Designing a nanobody against 4a-hydroxytetrahydrobiopterin dehydratase

The target was 4a-hydroxytetrahydrobiopterin dehydratase from a Flavobacteriaceae bacterium: MSDLNQLEIKELTKTLNPVWGIKGEILKCEFKFQDYLTTMKFVNAVAKLANKKNHHPTMIVGFDKVQVQLTTHDKGNKITQKDFELAKAIDKTALIM

The starting nanobody, numbered sequentially along its chain: QVQLVESGGGLVQAGDSLRLSCAASGLTSSIKVMGWFRQAPGREREFVASIFWSNGSTYGTDSVKGRFAISRDNAKNTMYLQMNSLKPEDTAVYYCAASPYNNLYLGADYWGQGTQVTVSS

Computed backbone of the complex, before any changes:
């Protein structure tokens, strides 16, 4: 795993759901849902995905939304390829059953 | 508040191509993602492909990867599914779907009535 430069980060972000954005060294997104039970099903789906990849997001769970925040702590809290790989997997989950 | 109308289905031979269209009307400014689902007789409806309306980002399920291409025409509020190298197992009713949320997780808010695609061997 190597550090990503700013151009690489910009280009990789374009491959994600447009609601993903970068604030400092955090790649973050907010997913919206119709109700709390659907929101929690999504949270659990992301949790399972994160465990499989051994890369875990911070999630802020509201009534009908989830803010997902990604950074790589053991690399000095920088955005890395692992963050983009998890973000892409999360996008696929949000577009598939 | 959003109406979706599919067209372009039909009977074709294995190996043929078809292009499906889905025209959206009504409160279309609320749509954030659109997609295609399909349902074969006796099976559950399954996701095929989707497109984010704002930037055109797409995703397709593994079974159609490399064969189907989803696209859009924002000016016409129309989504397309180009289906190439069709196989008998692609036989299904194809449904257009749309959501005002930024995902199709557990389905969609708006659905078309479907268009039949039949692929004979």
């Amino acid at each position: 795993m190597s550090d990503l430069n700013q151009l690489e980060i910009k280009e990789l972000t374009k491959t994600l759901n447009p609601v993903w954005g970068i604030k400092g060294e955090i790649l973050k997104c907010e997913f919206k849902f119709q109700d709390y039970l659907t929101t929690m099903k999504f949270v659990n789906a992301v949790a399972k995905l994160a465990n499989k990849k051994n890369h875990h997001p911070t999630m802020i769970v509201g009534f009908d939304k989830v803010q997902v925040q990604l950074t790589t702590h053991d690399k000095g809290n920088k955005i890395t390829q692992k963050d983009f790989e998890l973000a892409k997997a999360i996008d696929k989950t949000a577009l598939i059953m | 508040q959003v109406q979706l109308v599919e067209s372009g289905g039909g009977l074709v031979q294995a190996g043929d191509s078809l292009r499906l269209s889905c025209a959206a009307s009504g409160l279309t400014s609320s749509i954030k993602v659109m997609g295609w689902f399909r349902q074969a007789p006796g099976r559950e409806r399954e996701f095929v492909a989707s497109i984010f309306w704002s930037n055109g980002s797409t995703y397709g399920t593994d079974s159609v990867k490399g064969r189907f291409a989803i696209s859009r025409d924002n000016a016409k509020n129309t989504m397309y599914l180009q289906m190439n190298s069709l196989k008998p197992e692609d036989t299904a009713v194809y449904y257009c779907a749309a959501s005002p949320y930024n995902n199709l997780y557990l389905g969609a808010d708006y659905w078309g009535q479907g268009t039949q695609v039949t692929v004979s061997s």

All structures and changes in binding described here were predicted by computation, and none was checked by experiment.

Let's begin with Y101E/L106S, in the binder's CDR3, which was predicted to be severely damaging. Tyr101 had rested against the target's Lys32, Phe33 and Gln34, while Leu106 had only grazed Thr38, Lys41 and Met97. The variant could not be placed reliably on the target, and neither swap could be blamed alone.

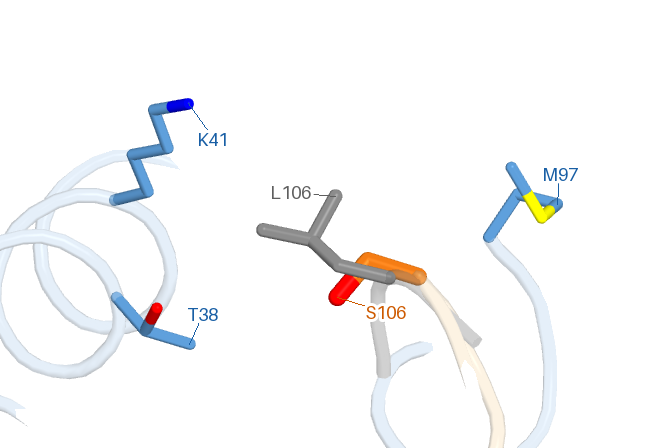
L106S near the target's Thr38, Lys41 and Met97, with the variant laid onto the earlier pose; the old side chain is gray, the new one orange and the target's residues blue. Dashes in these pictures mark polar contacts in a single prediction; the discussion ignores those that don't recur across predictions.

N103G, also in CDR3, was computed to be highly unfavorable. Asn103 had hydrogen-bonded to the backbone of the target's Lys32 and lain against Phe33 and Ala94. With glycine, no convincing complex emerged, perhaps because the loop lost an anchor and gained flexibility.

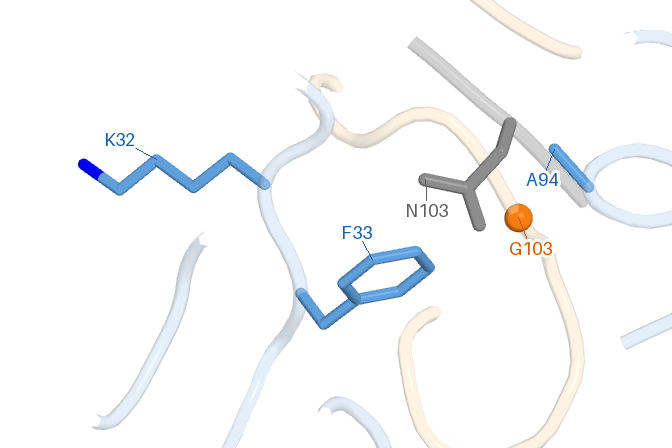
N103G with the target's Lys32, Phe33 and Ala94.

For Y101V/Y105W, the prediction was again severely damaging. The binder's Tyr105 had sat among the target's Phe33, Lys41, Phe42, Thr93 and Ala94, hydrogen-bonding to the backbones of Lys41 and Ala94. Tryptophan may have been too bulky there, but position 101 changed too, and there was no trustworthy pose to inspect.

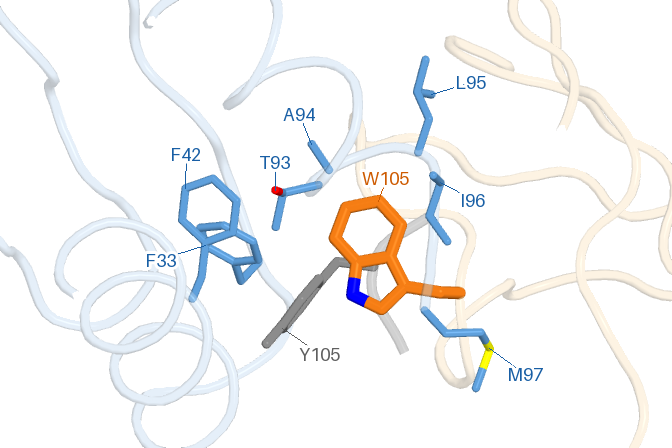
Y105W near the target's Phe33, Phe42 and Thr93 to Met97, with the variant laid onto the earlier pose.

Y101F was predicted to be tolerated, with no real change. Phenylalanine covered the target's Lys32, Phe33 and Gln34 just as tyrosine had, suggesting that the hydroxyl added little. The starting design stayed in place.

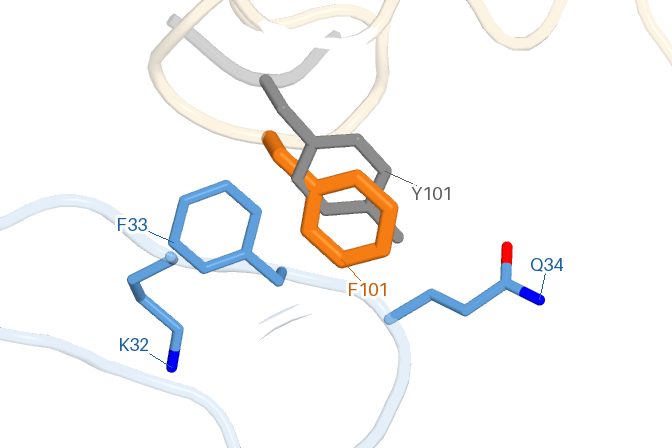
Y101F with the target's Lys32, Phe33 and Gln34.

S57T/D109K was computed to be favorable and became the best design so far. In CDR2, Ser57 had brushed the target's Lys14 and Leu16, and Thr57 brushed Thr15 and Leu16. Position 109, in CDR3, made no lasting contact with either charge, so the contacts did not explain the gain.

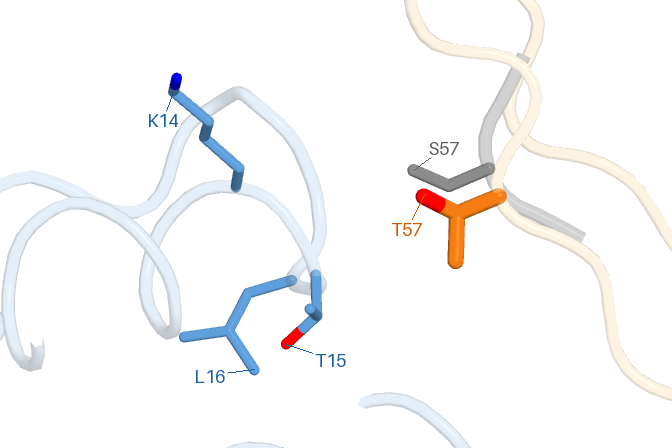
S57T with the target's Lys14, Thr15 and Leu16.

On that background, Y101Q was computed to be unfavorable. Glutamine kept the target's Lys32 but let go of Phe33 and Gln34, and the binder shifted. Its Phe52 left the target's Asn17 and Leu95, and its framework Phe47 left Ile96. New contacts with the target's Leu16, Pro18 and Val19 apparently did not compensate.

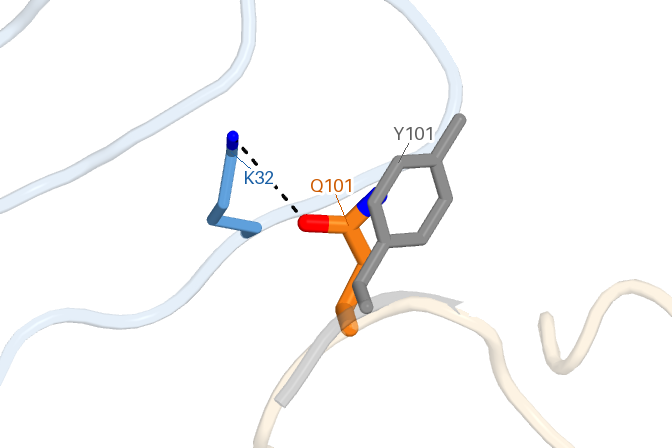
Y101Q with the target's Lys32, the old binder laid onto the new pose.

K32F/Y105G was predicted to be advantageous, and both swaps were carried forward. The binder's own Lys32, in CDR1, had made no steady contact, whereas phenylalanine found a suitably nonpolar partner in the target's Pro18 and Val19. Gly105 gave up the tyrosine's extensive packing, and its backbone bonded to the target's Leu95 instead of Ala94.

Meanwhile, the binder's Thr57 gained a hydrogen bond to the target's Lys14 backbone and Tyr59 gained one to Asp91, while Tyr101 drew away from Phe33 and Gln34. The benefit could not be divided between the swaps.

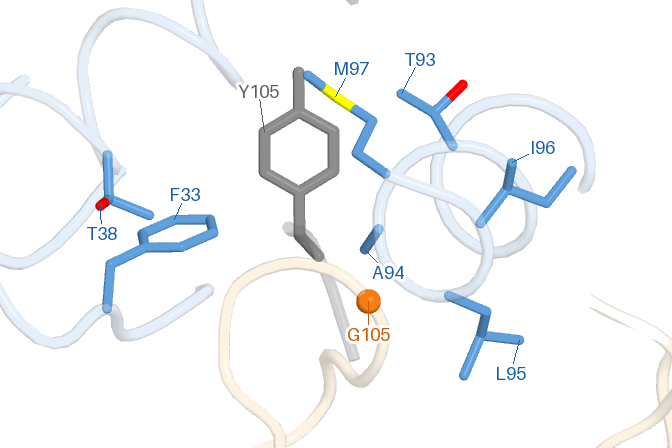
Y105G with the target's Phe33, Thr38 and Thr93 to Met97.

Next came Y59L/G105S, computed to be strongly unfavorable. Tyr59, in CDR2, had lain along the target's helix at Lys88, Asp91, Lys92 and Leu95. Leucine lost Lys88 and had no hydroxyl to offer Asp91. Ser105 added contacts with the target's Ile96 and Met97, so the missing tyrosine was a plausible, though unproven, cause.

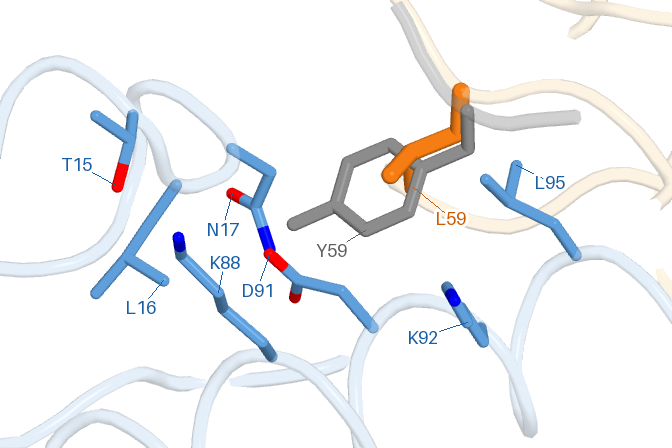
Y59L with the target's Thr15 to Asn17, Lys88, Asp91, Lys92 and Leu95.

N102Y/G105Y, both in CDR3, was predicted to be very damaging. Asn102 had touched the target's Val19 and Phe31 and bonded to the Glu30 backbone. Tyr102 kept these and spread further along the strand. But Tyr105 touched only Met97, losing the backbone bond to Leu95, and the binder's Asn103 lost its bond to the target's Lys32. Broader contact did not guarantee a better design.

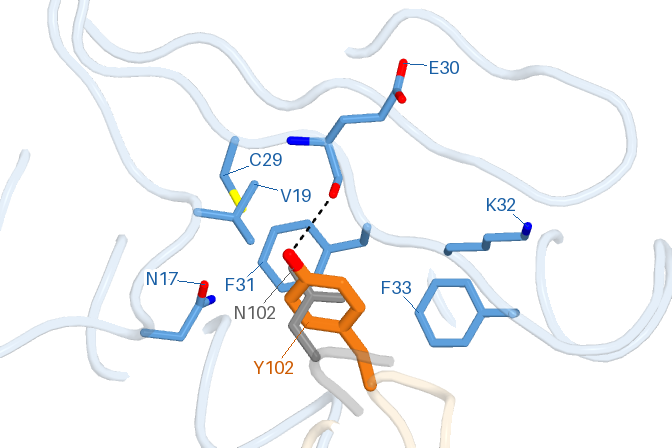
N102Y with the target's Asn17, Val19 and Cys29 to Phe33.

L106S alone was computed to be favorable, giving a new best design so far. Leucine had leaned on the target's Thr38 and Met97. Serine instead hydrogen-bonded to Gln34 and paired its backbone with that of Met97. A small polar residue seemed to suit this spot, even though the binder's framework Gly60 and Asp62 lost their hold on the target's Lys92. This swap had fared badly alongside Y101E, but with that partner and on an earlier design.

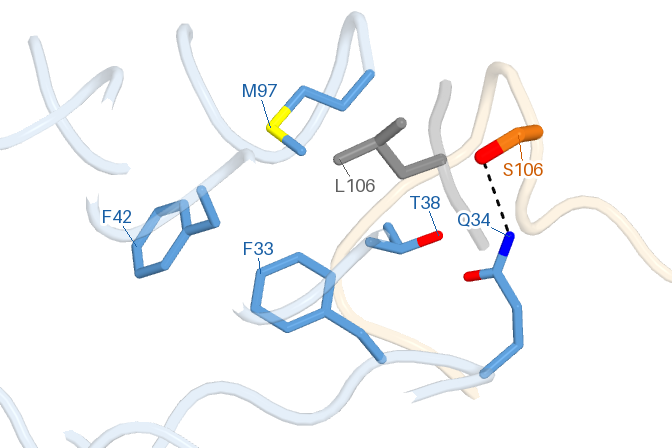
L106S with the target's Phe33, Gln34, Thr38, Phe42 and Met97.

L104N, in CDR3, was predicted to be highly damaging. Leu104 had made a backbone hydrogen bond with the target's Leu95; asparagine merely rested against that residue. The binder's Tyr101 also lost the target's Phe33 and Gln34. Since any residue has a backbone to offer, leucine probably helped by holding the loop in position.

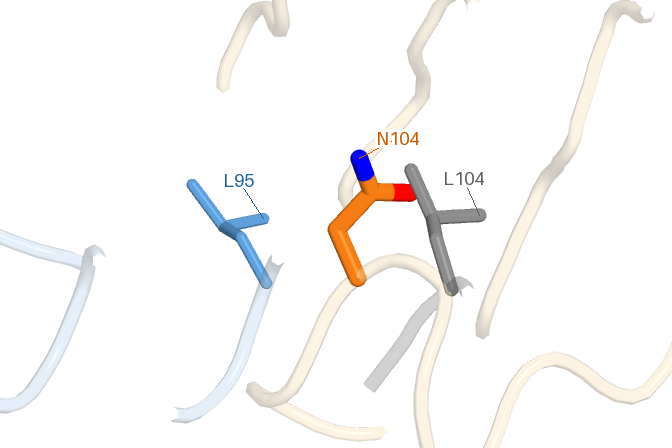
L104N with the target's Leu95.

The pair F52L/Y101D was computed to be strongly unfavorable. Phe52, in CDR2, had spanned the target's Asn17, Pro18 and Leu95, and leucine reached only Asn17. Asp101 kept only the target's Lys32. Both aromatic rings were gone, and new hydrogen bonds from binder residues 102 to 104 did not rescue the variant.

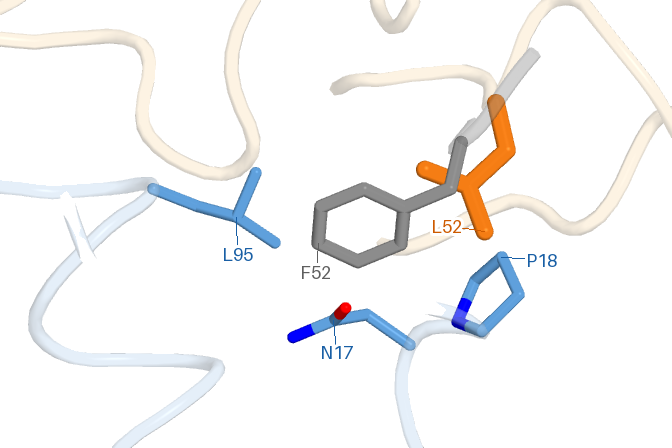
F52L with the target's Asn17, Pro18 and Leu95.

F52L by itself was also predicted to be severely damaging, so that swap sufficed for a large loss. Leucine scarcely reached the target's Pro18, and the binder's Asn55 and Thr57 lost hydrogen bonds to the backbones of Leu16 and Lys14, respectively. The ring seemed to seat the whole of CDR2.

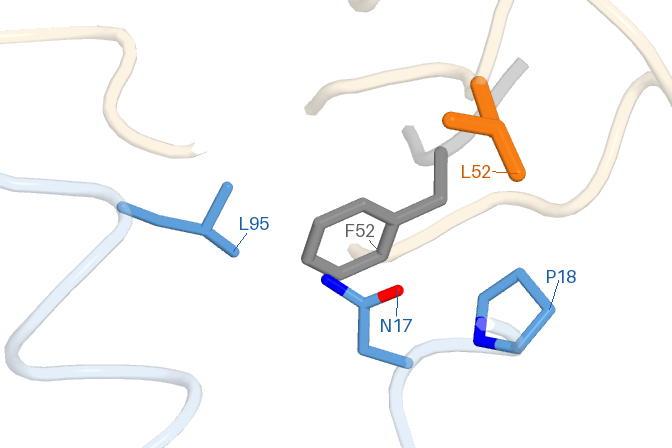
F52L as a single swap, with the target's Asn17, Pro18 and Leu95.

The reversal T57S was predicted to be tolerated, leaving things about level. Serine kept the contact with the target's Thr15 and the bond to the Leu16 backbone, but lost the bond to Lys14. The binder's Asp62 regained its salt bridge with the target's Lys92. Either small hydroxyl residue appeared adequate, and threonine was retained.

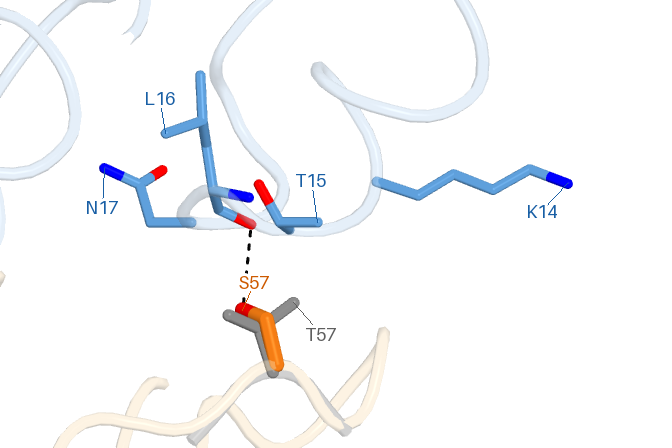
T57S with the target's Lys14 to Asn17.

S106Y/G107Q was likewise predicted to be tolerated, without a gain, and was not kept. Tyr106 preserved the backbone pairing with the target's Met97 but lost the bonds to Gln34. Gln107, replacing a glycine that had hardly made contact, bonded to the target's Gln34 and Thr38, perhaps taking over serine's polar role.

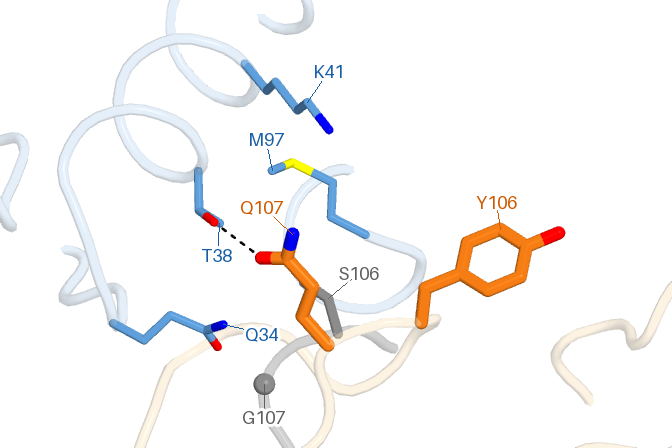
S106Y/G107Q with the target's Gln34, Thr38, Lys41 and Met97.

With S50F/S106T, the computed effect was unfavorable. In CDR2, Ser50 had touched the target's Leu95, and phenylalanine reached Ile96 as well. Thr106 kept serine's bonds and added another to Met97, but the binder's Gly105 lost its backbone bond to that residue. Crowding by either larger side chain was a possible explanation.

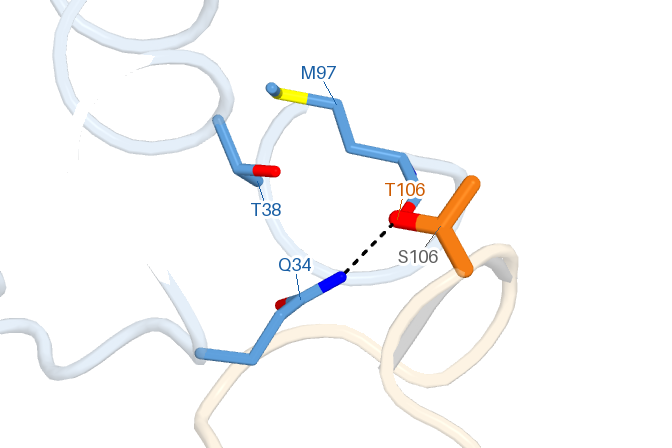
S106T with the target's Gln34, Thr38 and Met97.

F52N was computed to be unfavorable. Asparagine held only the target's Pro18, giving up Asn17 and Leu95. The binder's Phe32 lost Pro18, and its Thr57 no longer nestled against Thr15 and Leu16. Like leucine, this smaller side chain apparently could not replace the ring.

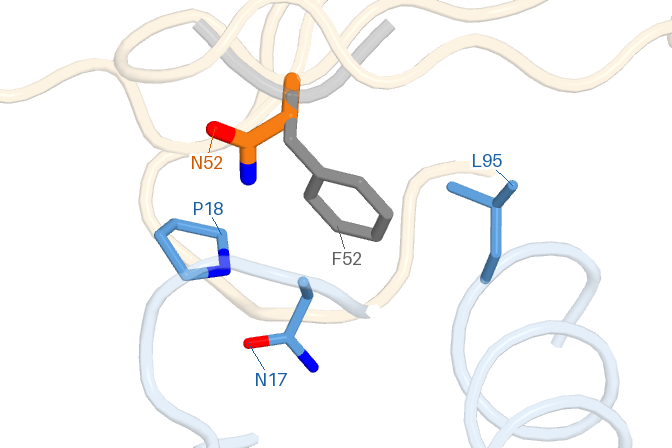
F52N with the target's Asn17, Pro18 and Leu95.

Y101Q, tried again on the best design so far, was predicted to be advantageous and was kept. Glutamine only skimmed the target's Lys32, abandoning Phe33 and Gln34. Elsewhere, the binder's Phe47 regained the target's Leu95, Tyr59 regained Lys88, and Asn55 bonded to the Lys14 backbone. The same swap had been unfavorable earlier; the intervening changes may have made the tyrosine dispensable, freeing the binder to settle against the helices.

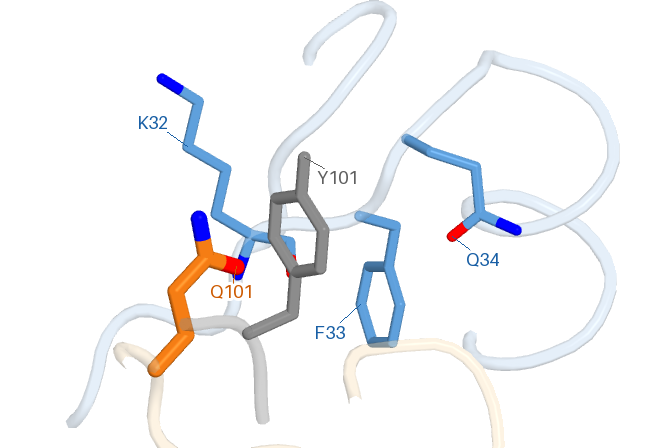
Y101Q with the target's Lys32, Phe33 and Gln34.

That variant was the best overall. It carried K32F/S57T/Y101Q/Y105G/L106S/D109K, had a confidently modelled interface, and was computed to be far more favorable than the start.

Its sequence was: QVQLVESGGGLVQAGDSLRLSCAASGLTSSIFVMGWFRQAPGREREFVASIFWSNGTTYGTDSVKGRFAISRDNAKNTMYLQMNSLKPEDTAVYYCAASPQNNLGSGAKYWGQGTQVTVSS

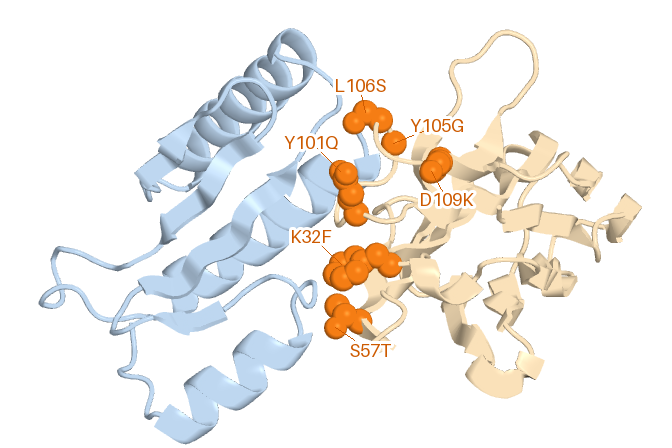
The final complex, with the target pale blue, the binder pale orange and the side chains that differ from the start as orange spheres.

So what did this target want? The predictions favored nonpolar cover for its Pro18, Val19, Leu95 and Ile96, supplied by the binder's Phe32, Phe47 and Phe52, with the best evidence for the ring at 52. They favored small polar residues at binder positions 55 and 57 to meet the target's backbone at Lys14 and Leu16. Along the target's helix, the preferred design bonded Tyr59 to Asp91, and Gly60 and Asp62 to Lys92.

In CDR3, the predictions favored Asn102 and Asn103 for bonding to the target's strand at Glu30 and Lys32, followed by Leu104, Gly105 and Ser106 pairing backbone to backbone with its Ala94, Leu95 and Met97. Glutamine was preferred at 101 only once the other swaps were in place.

The swaps to avoid, by these predictions, were a smaller residue at 52, glycine at 103 and asparagine at 104. Less certainly, since they were seen only in pairs, the same went for losing Tyr59, adding bulk at 50, 102 or 105, and placing an acid at 101.